# Designing a nanobody against a Uma2 family endonuclease

The target is a Uma2 family endonuclease from Streptomyces.

Target sequence: MTVMTDRPHMLTEEFEELAFAARNRMEGLQLEFIDGKLRSRALGDGSHGMIVQWLTRICMQHDPELWLHPGRGLKVQAGRDGRAIPNASLAHSGAFAGHGEWSDPDPVLMAVEVTSWNSDTDRRHHQEKPRVYAESGIPVYLVIDRAKFEVSVHSEPAGQRYECVRTVSYGRDVHLPDPVGITLRTEVLKDWVR

Starting nanobody, numbered sequentially along the chain: QVQLVESGGRLVQTGGSLRLSCAASGDIYIPYEMGWFRQAPGKEREFVAAILIYGASKYYADSVAGRFTISRDNAKNTVALQMNSLKPEDTAIYYCAAALIPRDDDELYYWGQGTQVTVSS

Predicted structure:
Amino acid sequence: MTVMTDRPHMLTEEFEELAFAARNRMEGLQLEFIDGKLRSRALGDGSHGMIVQWLTRICMQHDPELWLHPGRGLKVQAGRDGRAIPNASLAHSGAFAGHGEWSDPDPVLMAVEVTSWNSDTDRRHHQEKPRVYAESGIPVYLVIDRAKFEVSVHSEPAGQRYECVRTVSYGRDVHLPDPVGITLRTEVLKDWVR
Amino acid sequence: QVQLVESGGRLVQTGGSLRLSCAASGDIYIPYEMGWFRQAPGKEREFVAAILIYGASKYYADSVAGRFTISRDNAKNTVALQMNSLKPEDTAIYYCAAALIPRDDDELYYWGQGTQVTVSS
């Protein structure tokens, strides 16, 4: 079956109208728009939520003004044509005050993705998202890979990629570099693998 | 499984009008766009018209703009194509198509089986 490559490309404005209508029409759908293509965002389970709250606590204990904002829609890529919803975005308190559904990524210090336990989204989290967030100038990208039991930290964005990537197994410490400046102790992640 | 069912294709004379309809049924993926493509014998399938289910934006190929109108039922996953001022060049198999988003995946496209439209001189 031939793909619909010959139809007019959806404009970012049209995507935003679609995503708003779908969200408000009772399905709870969250959509992303990357490279002119739509896709849905994975629903998190209980362990996903626990991991996000664990990170929230660590960040606030380090600096009470450092907030991990869940589900913040961001205008991404160099041209700001893309729309992504990281599982969480680290920024100072008040950074998104007065913003609409989609925010400029400039205040974001770190984007966070927590993979689904049984997800086939490895390409998305380890290939596409690093490119997208690096293009947006987000300094740090943290992946908590529940399928591989690994934590990956991407930093030093340069164009379409991060120049530095560090991956550790659950249980090992990993450093979130400046501007985050936190060392994560990941042992507790082992308690949430089920 | 998603099924798209077209209806309304038939033989008409040049200058005539015809209305095609397409209904979507089956297990729920999230349809966001529906439309029509056509394929004449010996030619590549070409885009005809599309409508966003939630934005109401409509798109037309240049060859049909002003003659064809796409519409949808606000409460249902159905679309129609009103074809006026038909020309022999409009003779083709018309396929309904839908763009769907599976949960936690990239968009996916489904096609109907097609309905024949023949425009005689």

Every structure and every effect on binding described here is computed rather than measured.

## 1. What does Y109A do in the nanobody's CDR3 loop?

Predicted affinity is about the same, so the starting sequence remains the working design. Binder Tyr109 rests against target Met4, while the smaller alanine touches target Val3. Elsewhere, binder Ile101 and Pro102 gain contacts with target Met26 and Leu38, and binder Trp111 loses target Thr2. The aromatic ring seems dispensable, though these adjustments may offset its loss.

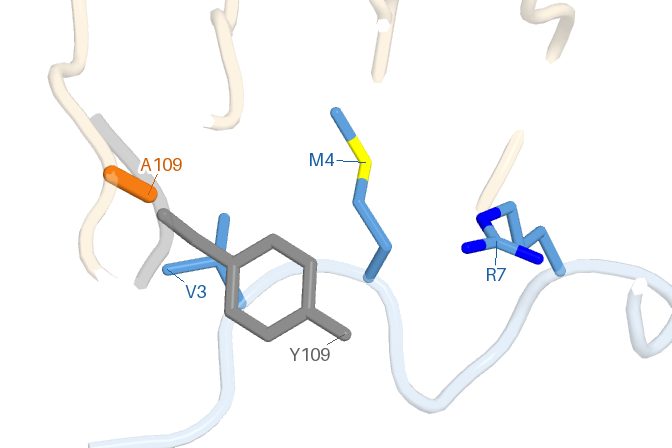
Y109A with target Val3, Met4 and Arg7, showing the old side chain in gray, the new one in orange and target residues in blue. The close-ups each come from a single predicted structure, whose polar contacts are dashed; the text goes by what most predictions agree on, which may be fewer bonds.

## 2. How does the design respond to Y54M+A99I?

The pair lowers predicted affinity and is dropped. In CDR2, Tyr54 lies against the target's helical residues Leu18, Ala21 and Arg25, while Ala99 in CDR3 only grazes target Met4. The variant cannot be placed reliably on the target, so its contacts are unknown. Trading a broad ring for a flexible chain could be costly, as could added bulk at position 99.

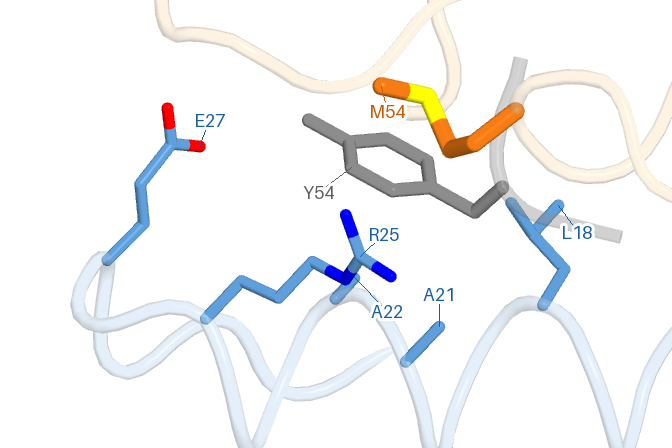
Y54M, with the variant overlaid on the earlier design's pose, beside target Leu18, Ala21, Ala22, Arg25 and Glu27.

## 3. What happens with G55S in CDR2?

Predicted affinity is much higher, and G55S enters the working design. Gly55 has no consistent target contact, whereas serine sits against target Glu14. The pose also shifts. Binder Tyr54 trades target Arg25 for Met26, binder Pro102 reaches target Leu38, binder Tyr109 forms a hydrogen bond to target Arg7, and binder Leu52 leaves target Met10. A small polar side chain plausibly suits this acidic helix face, but the gain may owe as much to the wider rearrangement.

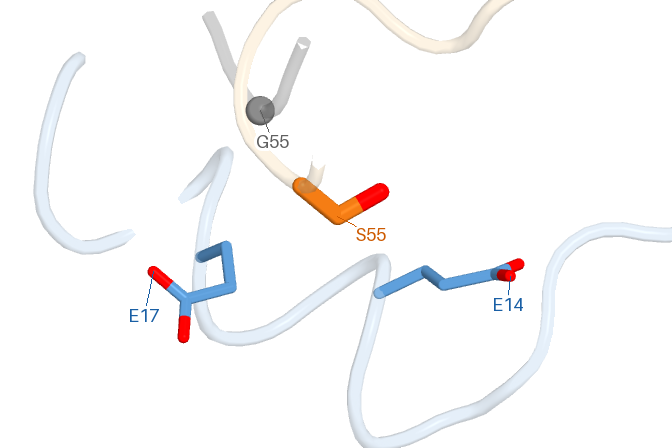
G55S beside target Glu14 and Glu17.

## 4. What is the effect of A97Y at the base of CDR3?

This replacement gives higher predicted affinity and is carried forward. Alanine makes no lasting contact with the target, but the longer tyrosine reaches target Arg7. An aromatic ring offers a good surface for arginine's long chain and flat charged group, which probably explains the gain.

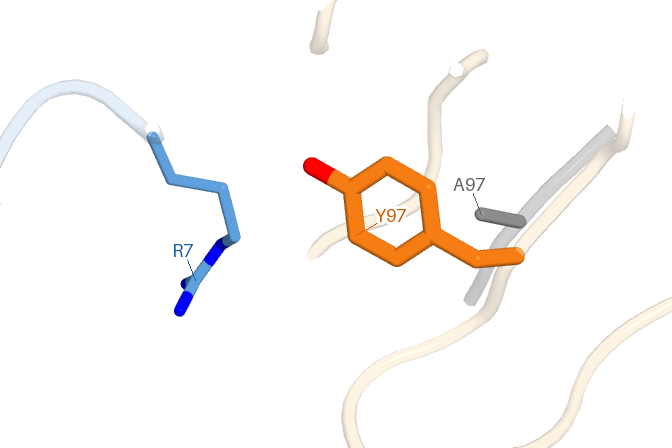
A97Y beside target Arg7.

## 5. How does Y59F+D104Q compare with the working design?

Its predicted affinity is lower, so neither replacement stays. Tyr59 in CDR2 touches target Pro8 and Glu14 and forms a hydrogen bond to the glutamate. Phenylalanine, lacking the hydroxyl, keeps only Pro8. Position 104 in CDR3 merely brushes the target before and after, while binder Ile30 and Tyr54 lose target Met26. The missing hydrogen bond is a likely cause, although the trial does not isolate it.

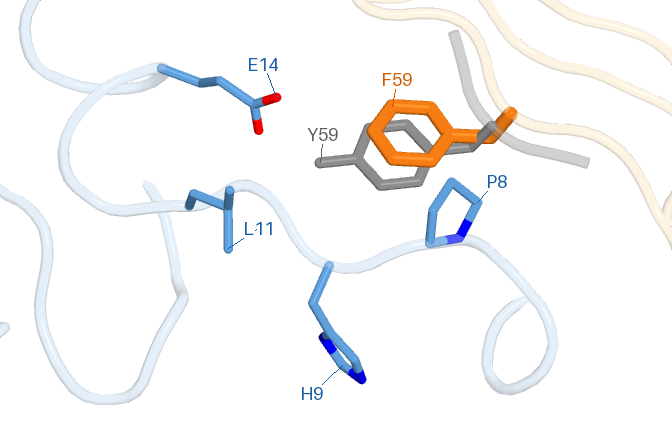
Y59F with target Pro8, His9, Leu11 and Glu14.

## 6. What follows from S55K in CDR2?

Predicted affinity is much lower, and Ser55 stays. Both side chains touch target Glu14 and Glu17, but lysine forms no salt bridge despite its opposite charge. Meanwhile, binder Ser57 loses target Glu14 and binder Ile30 loses target Met26. Since serine outperforms both glycine and lysine, the position seems to suit a small side chain that reaches the helix without disturbing its neighbors.

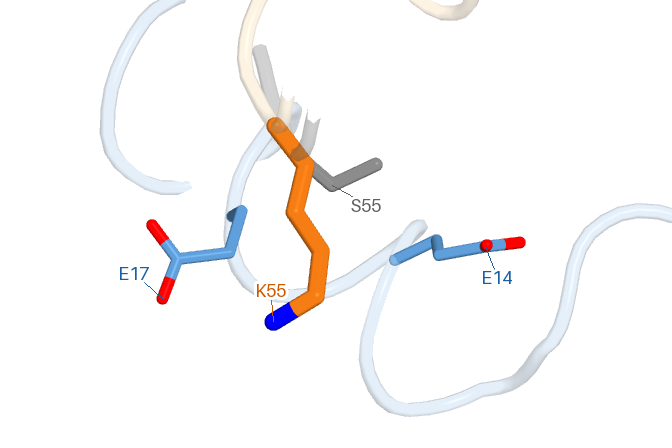
S55K beside target Glu14 and Glu17.

## 7. What does Y32F do in CDR1?

It leads to much lower predicted affinity and is set aside. Either ring lies against the hydrophobic target residues Met10, Leu18 and Leu38, so the local contacts do not explain the drop. Farther away, binder Ile30, Ile101 and Pro102 lose target Met26, Leu29 and Leu38, respectively. The tyrosine hydroxyl may help hold the binder's loops in position.

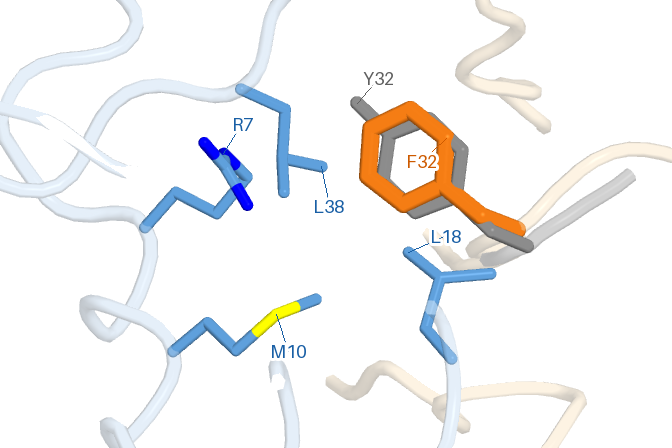
Y32F with target Arg7, Met10, Leu18 and Leu38.

## 8. How does E107P+Y109D fare in CDR3?

Predicted affinity is higher, and both replacements join the working design. Binder Tyr109 touches target Val3 and Arg7, with a hydrogen bond to the arginine. Aspartate exchanges these contacts for a salt bridge to Arg7, and elsewhere binder Ile30 loses target Met26. Charge pairing is a plausible source of the gain. Position 107 has no stable target contact in either form, but proline could contribute by stiffening the loop.

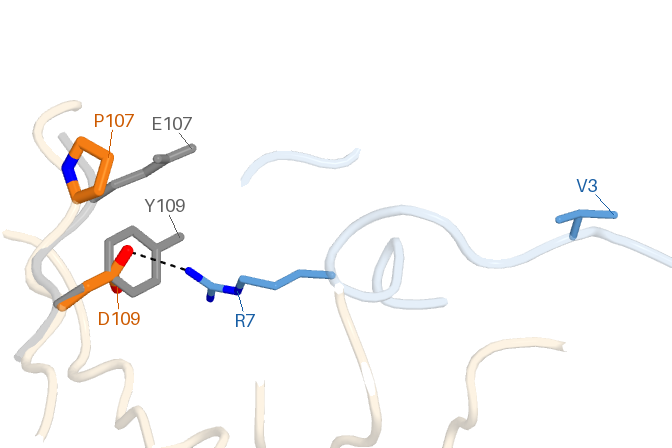
E107P+Y109D with target Val3 and Arg7.

## 9. What comes of L52K+Y97F?

The result is lower predicted affinity, and the pair is discarded. In CDR2, Leu52 touches target Glu14. Lysine keeps that contact, adding a salt bridge to it and a hydrogen bond to the backbone of target Pro8. Binder Phe97 still meets target Arg7, but binder Ala50 loses Pro8. The cost of stripping water from lysine, or the loss of the Tyr97 hydroxyl, may outweigh the new bonds.

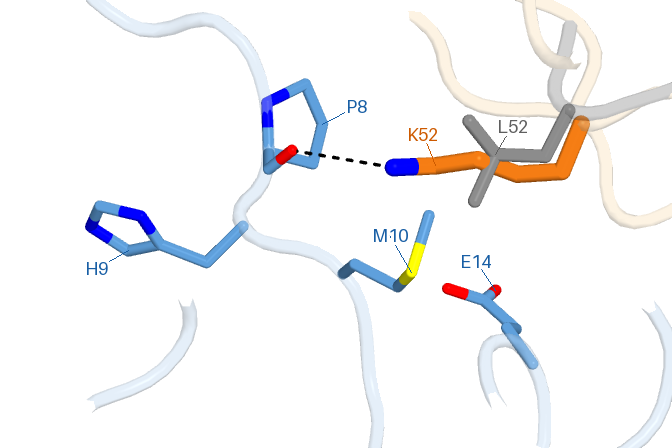
L52K with target Pro8, His9, Met10 and Glu14.

## 10. What happens with R103I in CDR3?

Predicted affinity hardly moves, so the working design keeps Arg103. The arginine only skims Ser40, on a target strand, whereas isoleucine makes a backbone hydrogen bond to it. Binder Phe47 also gains target Thr5, and binder Tyr59 and Tyr60 reach target Thr2. Additional contacts in a model need not add up to higher predicted affinity.

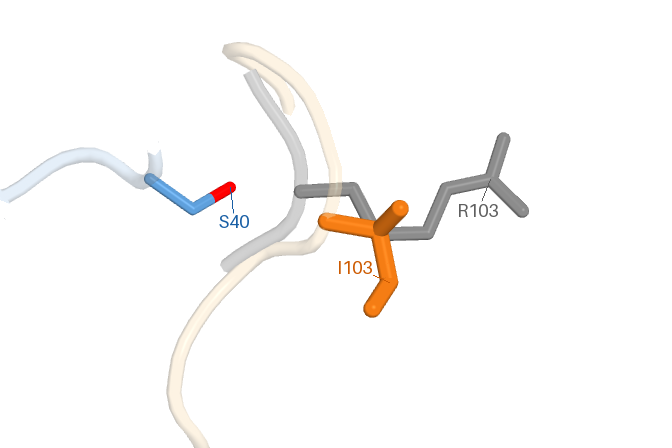
R103I beside target Ser40.

## 11. What is the effect of Y29F in CDR1?

The replacement leaves predicted affinity essentially unchanged and is not adopted. Neither ring contacts the target consistently, although binder Tyr54 regains target Arg25. Removing a hydroxyl, so costly at binder position 32, is tolerated here, probably because this residue lies outside the interface.

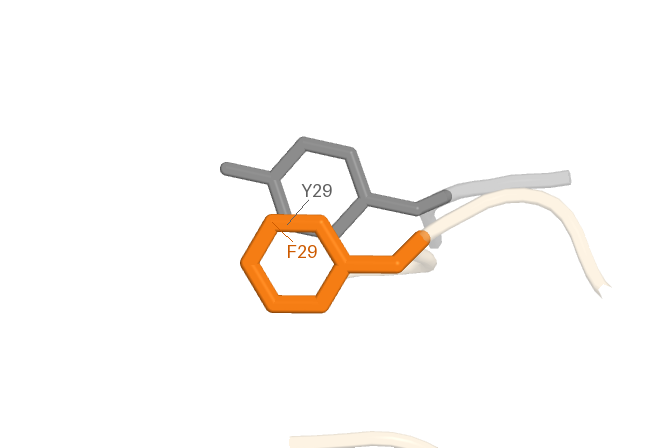
Y29F, with no target residue close enough to be drawn.

## 12. How does the design respond to D104G in CDR3?

Predicted affinity is similar, and Asp104 remains. The aspartate sits near target Asp120, another negative charge. Glycine removes that pairing and makes a backbone hydrogen bond to target Ser40. The repulsion may be weak to begin with, or a more flexible loop may cancel the benefit.

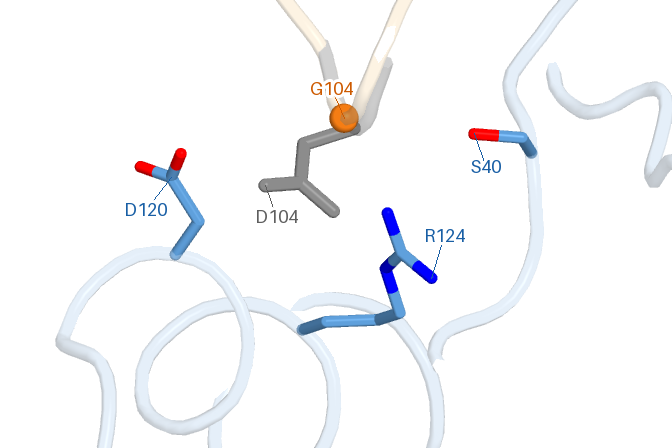
D104G with target Ser40, Asp120 and Arg124.

## 13. What does E33D+D109N do?

Together they give much lower predicted affinity, and neither is kept. In the working design, Glu33 in CDR1 and Asp109 in CDR3 each form a salt bridge with target Arg7. The variant yields no trustworthy binding arrangement. Shortening one acid and neutralizing the other probably undermines the hold on Arg7, but their separate effects are unknown.

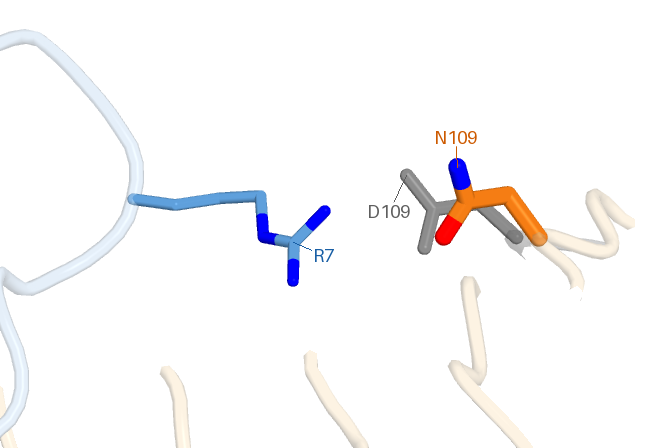
D109N, with the variant overlaid on the earlier design's pose, beside target Arg7.

## 14. How does Y32W fare in CDR1?

With tryptophan, predicted affinity is lower, so Tyr32 stays. The larger ring meets target Met10, Leu18 and Leu38 just as tyrosine does, leaving no clear explanation in the contacts. Taken with Y32F, this suggests that the site favors tyrosine's particular combination of shape and hydroxyl.

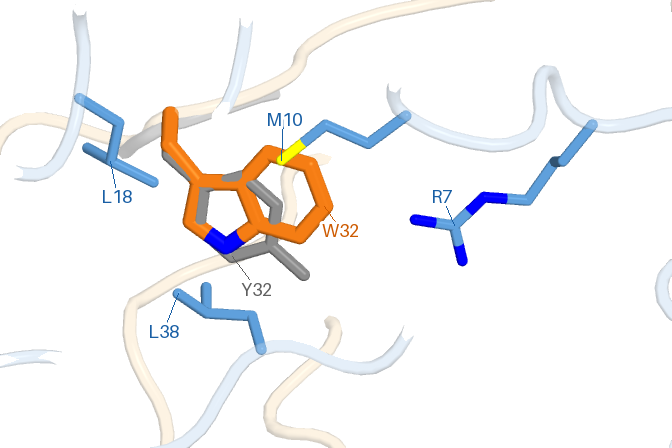
Y32W with target Arg7, Met10, Leu18 and Leu38.

## 15. What follows from L52Y in CDR2?

Predicted affinity stays about level, and Leu52 is retained. Tyrosine preserves leucine's contact with target Glu14, also lies against target Pro8 and Met10, and forms hydrogen bonds to their backbone. The position appears to have room for a ring, but the new bonds may only replace those otherwise made with water.

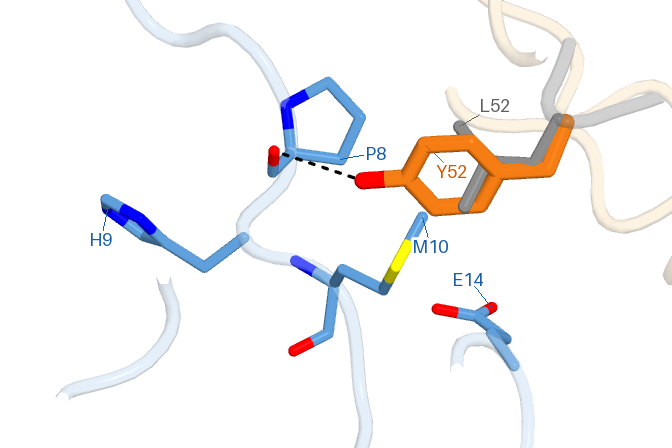
L52Y with target Pro8, His9, Met10 and Glu14.

## The resulting design and what the target wants

The best design overall comes from trial 8 and carries G55S+A97Y+E107P+Y109D. Its predicted affinity is much higher than that of the starting nanobody, and its interface is modelled with confidence.

Final sequence: QVQLVESGGRLVQTGGSLRLSCAASGDIYIPYEMGWFRQAPGKEREFVAAILIYSASKYYADSVAGRFTISRDNAKNTVALQMNSLKPEDTAIYYCYAALIPRDDDPLDYWGQGTQVTVSS

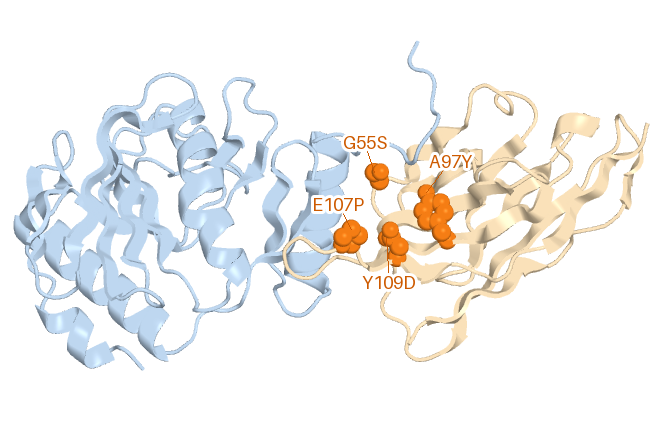
The whole final complex, with the target in pale blue, the binder in pale orange and side chains that differ from the start as orange spheres.

The predictions favor a binder that surrounds the target's loop residue Arg7 with acids and aromatic rings. Binder Glu33 and Asp109 supply salt bridges, while Tyr97 and the framework residues Phe37 and Phe47 lie against the arginine. A separate salt bridge joins binder Asp105 to target Arg124.

Along the target helix bearing Glu14 and Glu17, they favor hydroxyl groups: a small serine at binder position 55, with Ser57 and Tyr59 forming hydrogen bonds to target Glu14. The nearby hydrophobic surface around target Leu18 is covered by binder Tyr32, Tyr54 and Ile101, with the clearest evidence for tyrosine at position 32. Binder Pro102 adds a backbone hydrogen bond to target Ser40.

In the binder, the predictions argue against lysine at position 55 and against phenylalanine or tryptophan at 32. Paired replacements also suggest caution about lysine at 52, removing the ring at 54 or the hydroxyl at 59, and shortening Glu33 while neutralizing Asp109. Positions 29, 52, 103 and 104 each tolerate a replacement, but none of those tried there alone brings higher predicted affinity.